Sequence variants of a nanobody against a FeoA-like domain-containing protein

The target was the ferrous iron transporter FeoA-like domain-containing protein from Amedibacterium intestinale, of which the chain studied may be a single domain. Proteins of this family are generally associated with bacterial uptake of ferrous iron.

Target sequence: MRADQLKKGEIARIIHIDVEPFLKKRLFFMGVHEGGRIRYIMSSPFYDPLLFMAAGNWLLLRKDIAKQIEVEVGQ

Starting nanobody sequence: EVQLVESGGGLVQPGGSLRLSCTTSTSTLRLFAAGWYRQAPGKQRELVASIFFGGEREYADSMKGRFTISRDNARNTVFLEMNNLTTEDTAVYYCNAIFYTPSIVAFSYWGQGTQVTVSS

Predicted structure:
């Protein structure tokens, strides 16, 4: 499933990050990488961006970016 | 660039109270979420409380009604009221915050921390 499909409060393992290489490198530098964990917190009042918690940080992702992150619930 | 500054820490006796403040350097960016964390010597940093744009608040179970997070949007400030303190609350307290942005990705900002010491 994709990160934008998580339900509020769900924690998932990041399986694959299919974003542009520059953005993938920025995410990696901030601790957001394949094998890591991500928790969906809530959407903004405008339904975009989405708020996550990853690697001890708040993380805002636009929905189109979150759709490019494959995750697995239960890890 | 955004800077967060914590204040209000200090020495307090068990059973006492403190109010921590987290002041942001921006008056133009809107707060999306903020949190208070703490780190005791030799321990991992742990979440204490969070507050979100809609006013929803979350607290770690160990803080059970003793701590209150709040914000003053006019002063762009986040507070943590701590009551009935014990020696187990001794730690460096950090705030973090994340702001609305047109960027495709954004991460939270962190303050440098304020020391809270609970000792008789």

Both chains are numbered sequentially from their first residue, so the nanobody positions do not follow an antibody numbering scheme. The structures described here were computed, and whether a substitution strengthened, weakened or left binding unchanged was likewise judged by computation, not by experiment.

The modelled site on the target was largely apolar. Its centre was a strand containing Trp58, Leu59, Leu60 and Leu61, flanked by Ile41, Met42 and Leu51, with a helical patch of Leu23, Leu27 and Met30 to one side. Polar and charged groups lay around it, among them Lys8, Glu20, Ser44, Asn57, Arg62 and Asp64.

In the starting nanobody, the third loop (CDR3) lay along the target strand. Ile104, Ala106 and Ser108 made backbone-to-backbone hydrogen bonds with the target's Arg62, Leu60 and Trp58, while Ile98, Val105 and Phe107 packed on its apolar side chains. Phe32 and Ala33 in CDR1, and Ser50, Phe52 and Phe53 in CDR2, covered the other side of the site. Glu56 formed a salt bridge with the target's Lys8.

The variant Ala33Trp + Tyr100Leu changed one residue in CDR1 and one in CDR3. Its predicted binding was weaker than that of the starting design, which remained the running best. Trp33 still packed on the target's Trp58, but the nanobody's Ser50 lost its contact with Trp58, and Phe52 lost Ile41 and Leu51. Leu100 only grazed Ser44 and Leu60. The large indole may have crowded its neighbours, although the two substitutions were not separated.

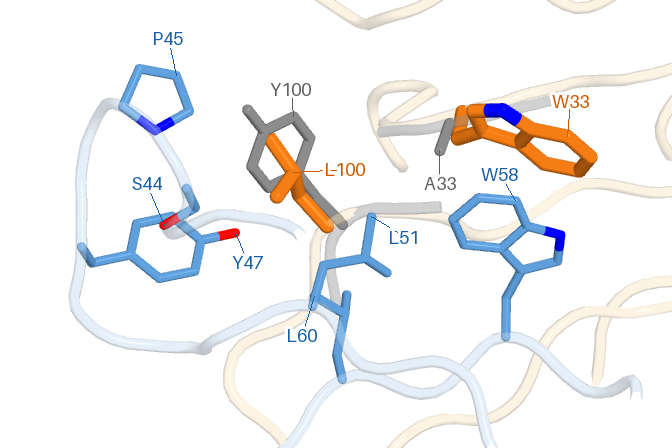
Ala33Trp + Tyr100Leu, with the old side chains in gray, the new ones in orange and target residues, including Trp58, Leu51 and Leu60, in blue. In every panel, a dashed line is a polar contact in that particular model; the text follows the consensus of the predictions, so the two can differ.

The variant Ala33Tyr tested a different aromatic residue at the same CDR1 position, this time alone. A large predicted loss followed, and the starting design was retained. Ala33 had placed a small methyl group against the target's Trp58; with tyrosine, the model no longer gave a trustworthy arrangement of the two proteins. The likeliest reason is size, since tyrosine is much bulkier than alanine.

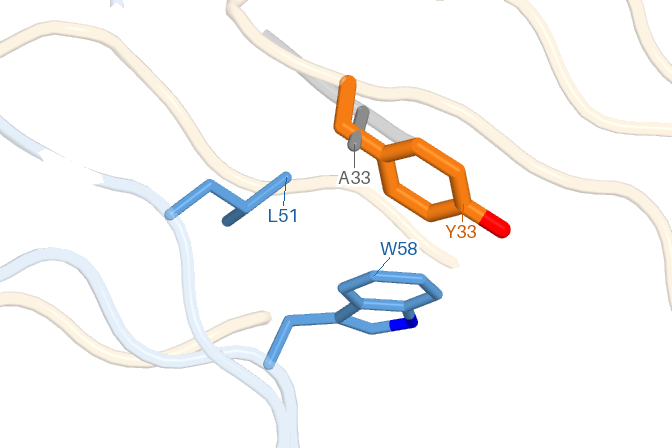
Ala33Tyr, shown with target residues Leu51 and Trp58.

The variant Ser50Phe + Asn96Leu altered two residues that both met the target's Trp58, one from CDR2 and one from CDR3. By the model it was far less likely to bind, and the running best did not change. Ser50 had packed on Trp58, and Asn96 had hydrogen-bonded to it. No dependable interface was predicted for the variant. Leucine cannot replace the side-chain hydrogen bond of asparagine, which may have contributed, but the added bulk of Phe50 could equally have been responsible.

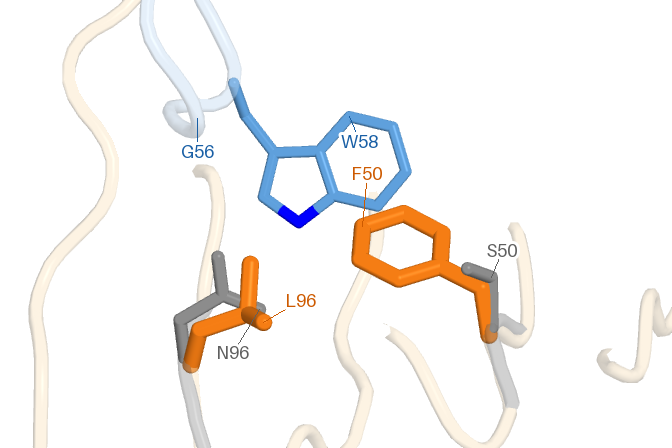
Ser50Phe + Asn96Leu, laid onto the earlier design's pose, with target residues Gly56 and Trp58.

The variant Phe32Asn + Ser108Val exchanged an aromatic residue for a polar one in CDR1 and a polar residue for an apolar one in CDR3. The pair was predicted to destabilize the complex, so neither substitution was kept. Asn32 gained a hydrogen bond to the target's Ser44 but retained packing only on Leu60, losing Met42 and Leu51. Val108 still packed on Asn57 and Trp58, without the hydrogen bonds Ser108 had made to them. New contacts from the nanobody's Arg30 and Tyr100 to Phe46 and Ser44 did not make up the difference. Valine's side chain cannot hydrogen-bond, a plausible part of the loss.

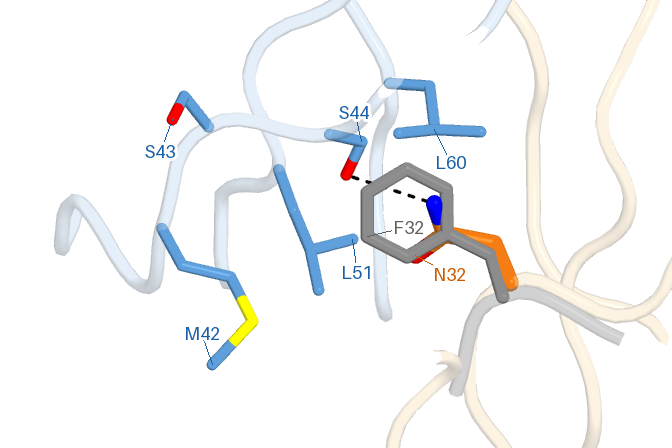
Phe32Asn from this variant, with target residues Met42, Ser43, Ser44, Leu51 and Leu60.

The variant Ile98Phe enlarged an apolar CDR3 side chain. Predicted affinity was much lower, and the starting design stayed in place. Ile98 had packed on the target's Trp58, Leu59 and Leu60, whereas the variant yielded no reliable interface. Both residues are apolar, so the difference in size and shape is the more likely cause: a flat aromatic ring may not have fitted where the branched isoleucine did.

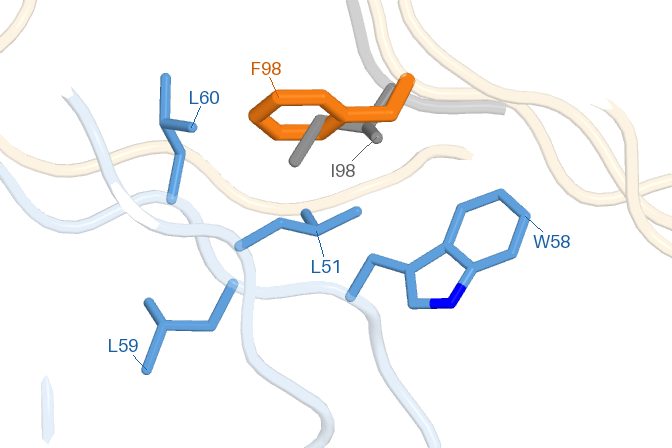
Ile98Phe, with target residues Leu51, Trp58, Leu59 and Leu60.

The variant Phe52Gln + Phe99Met replaced an aromatic CDR2 residue and a CDR3 neighbour of the interface. The predicted loss was large, and the running best was again unchanged. Phe52 had packed on the target's Ile41, Met42, Leu51 and Trp58, while Phe99 had made only slight contact with Leu60. The model offered no credible pose for the variant. A polar glutamine is probably a poor match for that apolar group, but the contribution of Met99 remained unknown.

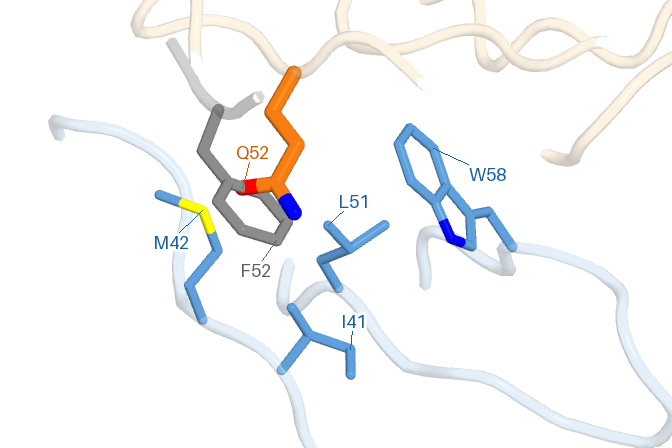
Phe52Gln from this variant, with target residues Ile41, Met42, Leu51 and Trp58.

The variant Phe53Ile + Ala106Ser changed the tip of CDR2 and a residue paired with the target strand. It showed a predicted gain, and both substitutions were carried forward in a new running best. Ile53 merely brushed Met42, whereas Phe53 had packed on Met42, Ser44 and Pro45. Ser106 kept the backbone hydrogen bond with Leu60, and the nanobody's Tyr100 now packed on Pro49. These contacts do not clearly explain the improvement, nor do they show which substitution produced it.

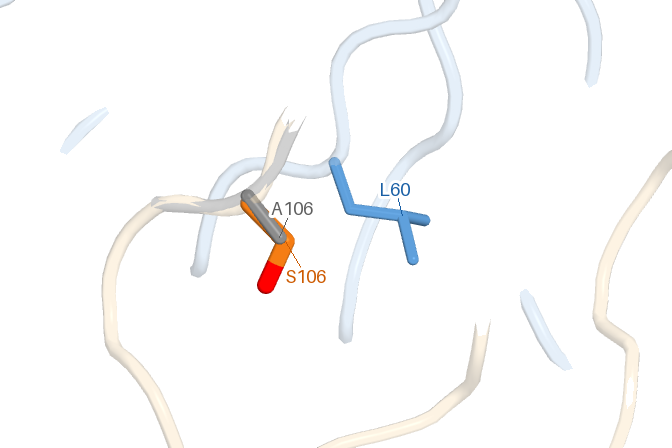
Ala106Ser from this variant, with target residue Leu60.

The variant Phe52Gly + Ser106Tyr, built on that design, removed one aromatic side chain and introduced another. The complex was predicted to be strongly destabilized, and Phe52 and Ser106 were retained. Gly52 could do little more than touch Met42, so packing on Ile41, Leu51 and Trp58 disappeared. Tyr106 kept the backbone hydrogen bond and added packing on Leu60, but the hydrogen bonds of Asn96 to Trp58 and Ser108 to Asn57 were lost. Glycine's lack of a side chain accounts for the missing Phe52 contacts, though not necessarily for the whole decline.

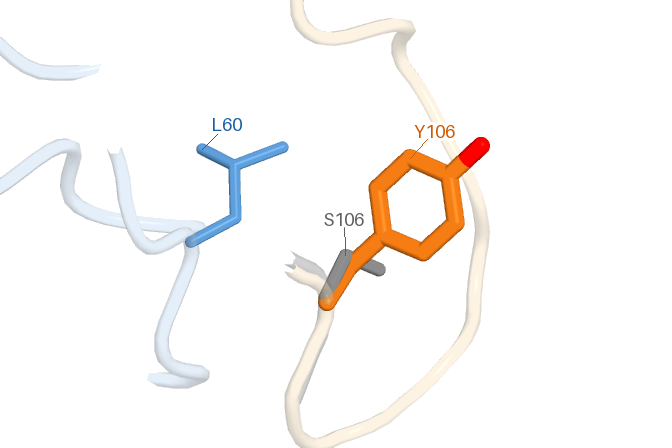
Ser106Tyr from this variant, with target residue Leu60.

The variant Tyr100Glu + Ser106Asp placed two acidic residues in CDR3. Predicted binding was essentially level with the running best, and the variant was not adopted. Glu100 still packed on the target's Pro49. Asp106 preserved the backbone hydrogen bond with Leu60 and also packed on that residue. The similar result is consistent with the preserved contacts, though opposing effects of the two substitutions could not be excluded.

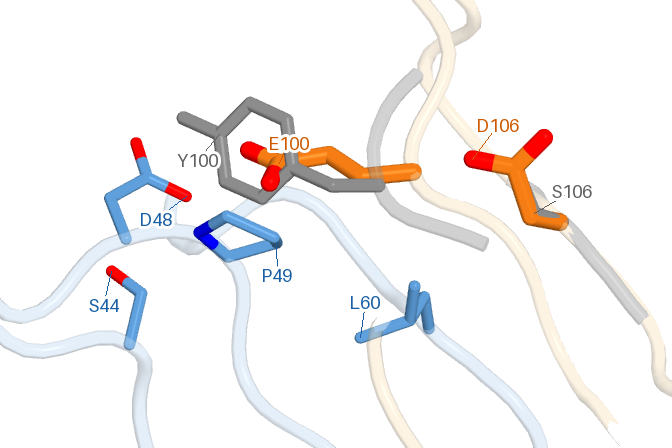
Tyr100Glu + Ser106Asp, with target residues Ser44, Asp48, Pro49 and Leu60.

The variant Ile104Arg introduced a positive charge at the CDR3 position beside the target's Arg62. It was more likely to bind, by the model, and became the running best. Arg104 kept the backbone hydrogen bond with Arg62 and, like Ile104 before it, packed on Arg62 and Ile65. The listed contacts were therefore unchanged. A favourable charge effect from the acidic Glu20 and Asp64 at the site is a reasonable inference, despite the presence of Arg62.

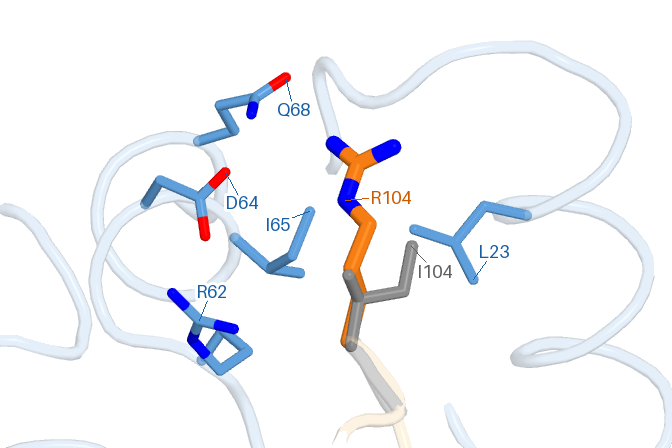
Ile104Arg, with target residues Leu23, Arg62, Asp64, Ile65 and Gln68.

The variant Phe52Trp + Ser106Leu kept an aromatic residue in CDR2 while making position 106 apolar. Predicted binding was far weaker, and the design with Arg104 was retained. Phe52 had again been packing on the target's Ile41, Met42, Leu51 and Trp58, and Ser106 had been pairing with Leu60 through its backbone. Neither interaction could be confirmed in the variant, for which no firm pose emerged. Tryptophan may have been too large for the space filled by phenylalanine, but Leu106 was not tested separately.

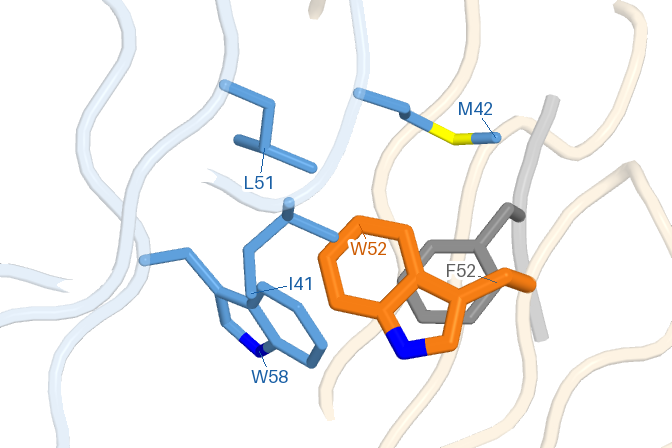
Phe52Trp from this variant, with target residues Ile41, Met42, Leu51 and Trp58.

The variant Phe32Gln + Tyr100Leu exchanged two aromatic residues, one in CDR1 and one in CDR3. Predicted affinity was higher, and both substitutions entered the running best. Gln32 kept packing on the target's Ser44, Leu51 and Leu60, losing only Met42. Leu100 retained Pro49 and added Leu60, while the nanobody's Ile53 gained packing on Pro45. Leucine's apolar side chain suits the contacts with Pro49 and Leu60, but the gain belongs to the pair and cannot be divided between them.

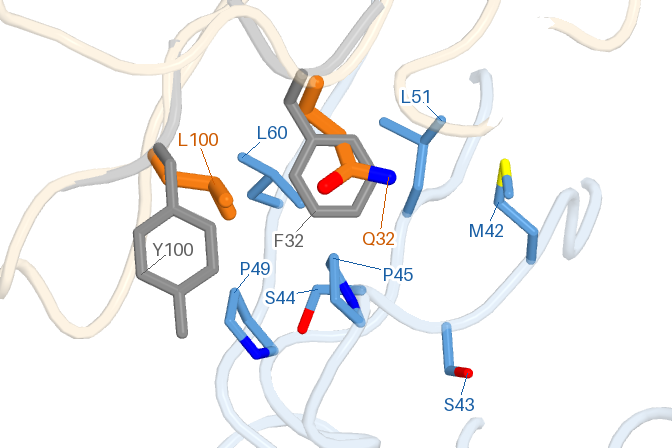
Phe32Gln + Tyr100Leu, with target residues including Ser44, Pro49, Leu51 and Leu60.

The variant Ala97Leu enlarged a small CDR3 residue at the margin of the interface. This brought a severe predicted loss, and Ala97 was kept. Alanine had made only marginal contact with the target's Trp58, and no convincing interface was modelled with leucine. So little direct contact does not explain so large an effect; the extra bulk may have disturbed the loop itself.

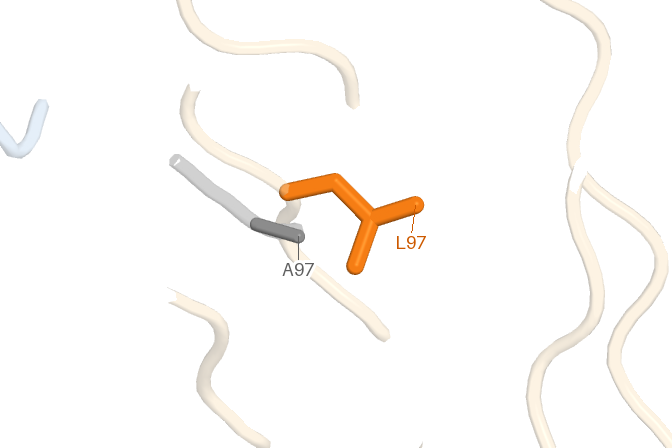
Ala97Leu, where no target residue lies close enough to be drawn.

The variant Ser103Tyr + Phe107Leu changed two further CDR3 positions. It was predicted to bind less well than the running best, which was left as it stood. Tyr103 made no more than the faint contact with Arg62 already seen for Ser103. Leu107 packed on the target's Met30 and Leu59 but lost Leu27. The smaller leucine probably filled the helical patch less completely than phenylalanine, although an effect of Tyr103 could not be ruled out.

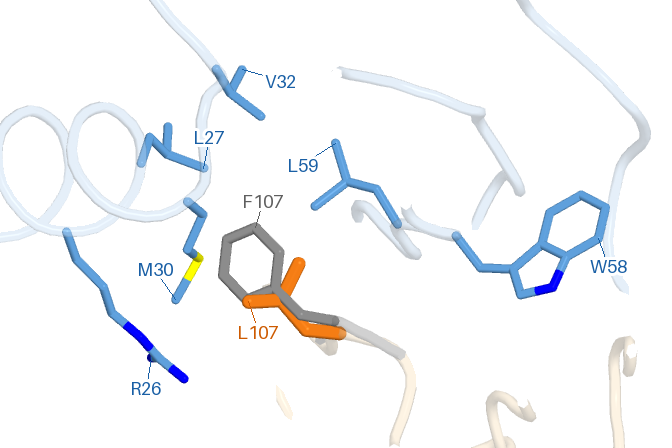
Phe107Leu from this variant, with target residues including Leu27, Met30 and Leu59.

The variant Ser106Pro tested proline alone at the CDR3 position paired with Leu60. The predicted loss was large, and Ser106 was retained. Serine's backbone had hydrogen-bonded to the backbone of the target's Leu60; with proline, the interface could not be modelled with confidence. Proline restricts the backbone and lacks its usual N–H group, so it was probably unsuited to this pairing.

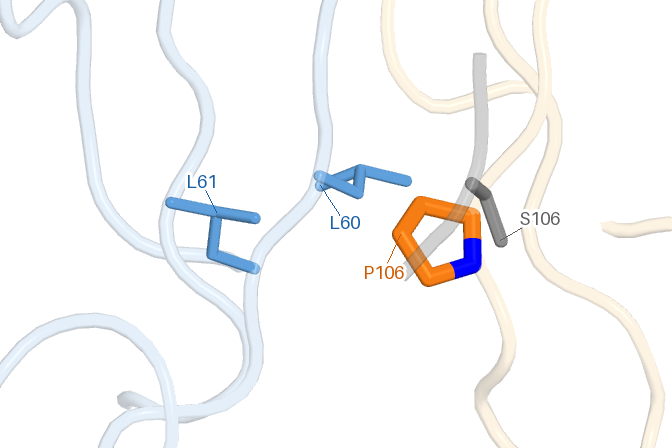
Ser106Pro, laid onto the earlier design's pose, with target residues Leu60 and Leu61.

The variant Ala34Leu + Ser108Val combined a larger CDR1 residue with the valine already examined at position 108. It was predicted to weaken the complex, and the running best was not replaced. Leu34, like Ala34, scarcely reached the target's Trp58. Val108 packed on Asn57 and Trp58 but again lacked the hydrogen bonds made by Ser108, while Ser106 gained packing on Leu60. The loss of polar interactions at position 108 is a likely contributor, with the share due to Leu34 unresolved.

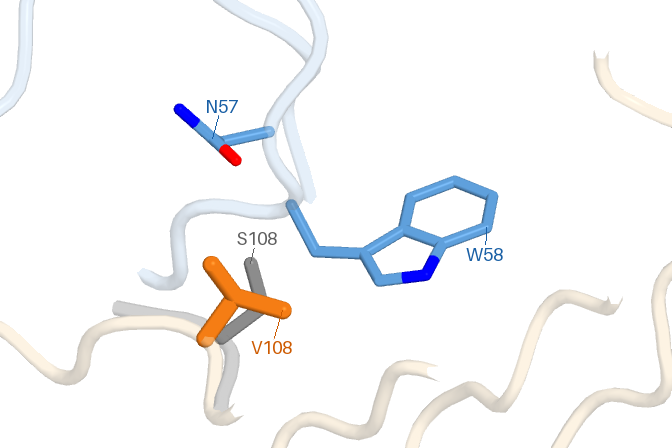
Ser108Val from this variant, with target residues Asn57 and Trp58.

The best design overall was therefore the one carrying Phe32Gln, Phe53Ile, Tyr100Leu, Ile104Arg and Ala106Ser. Its predicted binding was far stronger than that of the starting nanobody.

Final nanobody sequence: EVQLVESGGGLVQPGGSLRLSCTTSTSTLRLQAAGWYRQAPGKQRELVASIFIGGEREYADSMKGRFTISRDNARNTVFLEMNNLTTEDTAVYYCNAIFLTPSRVSFSYWGQGTQVTVSS

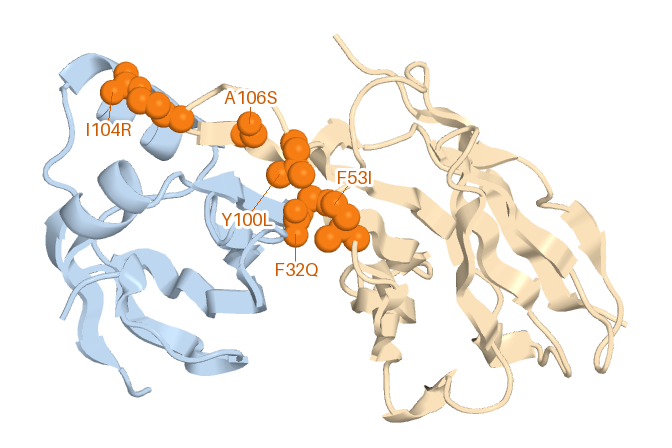
The whole final complex, with the target in pale blue, the nanobody in pale orange and the side chains that differ from the start as orange spheres.

In the final model, Arg104 formed a salt bridge with the target's Glu20 as well as its backbone hydrogen bond with Arg62. The predictions favoured a CDR3 that pairs along the target strand through positions 104, 106 and 108. Arginine suited position 104, the clearest single gain. At position 106, serine was a sound choice and aspartate appeared tolerable alongside Glu100, whereas proline should be avoided. Serine was preferred at position 108, where valine accompanied a loss in two different pairings.

The apolar centre of the target called for closely fitted side chains. Phe52 was best left in place: glutamine, glycine and tryptophan all coincided with large losses, though always beside another substitution. Isoleucine was favoured over phenylalanine at position 98, and phenylalanine probably over leucine at position 107. Small residues were favoured at positions 33 and 97, where Ala33Tyr and Ala97Leu were each strongly unfavourable alone. Ser50 and Asn96 are prudent to keep together, since only their joint replacement was examined.

Towards the edge, the requirements looked less strict. Gln32 with Leu100, and Ile53 with Ser106, accompanied predicted gains, so large aromatic residues were not essential at positions 32, 53 and 100. Those benefits remain tied to the combinations tested, and Leu100 had earlier appeared in a weaker variant beside Trp33. For this target, the predictions favour preserving the backbone pairing and the snug apolar core, then seeking improvement in charge and side-chain choice around them.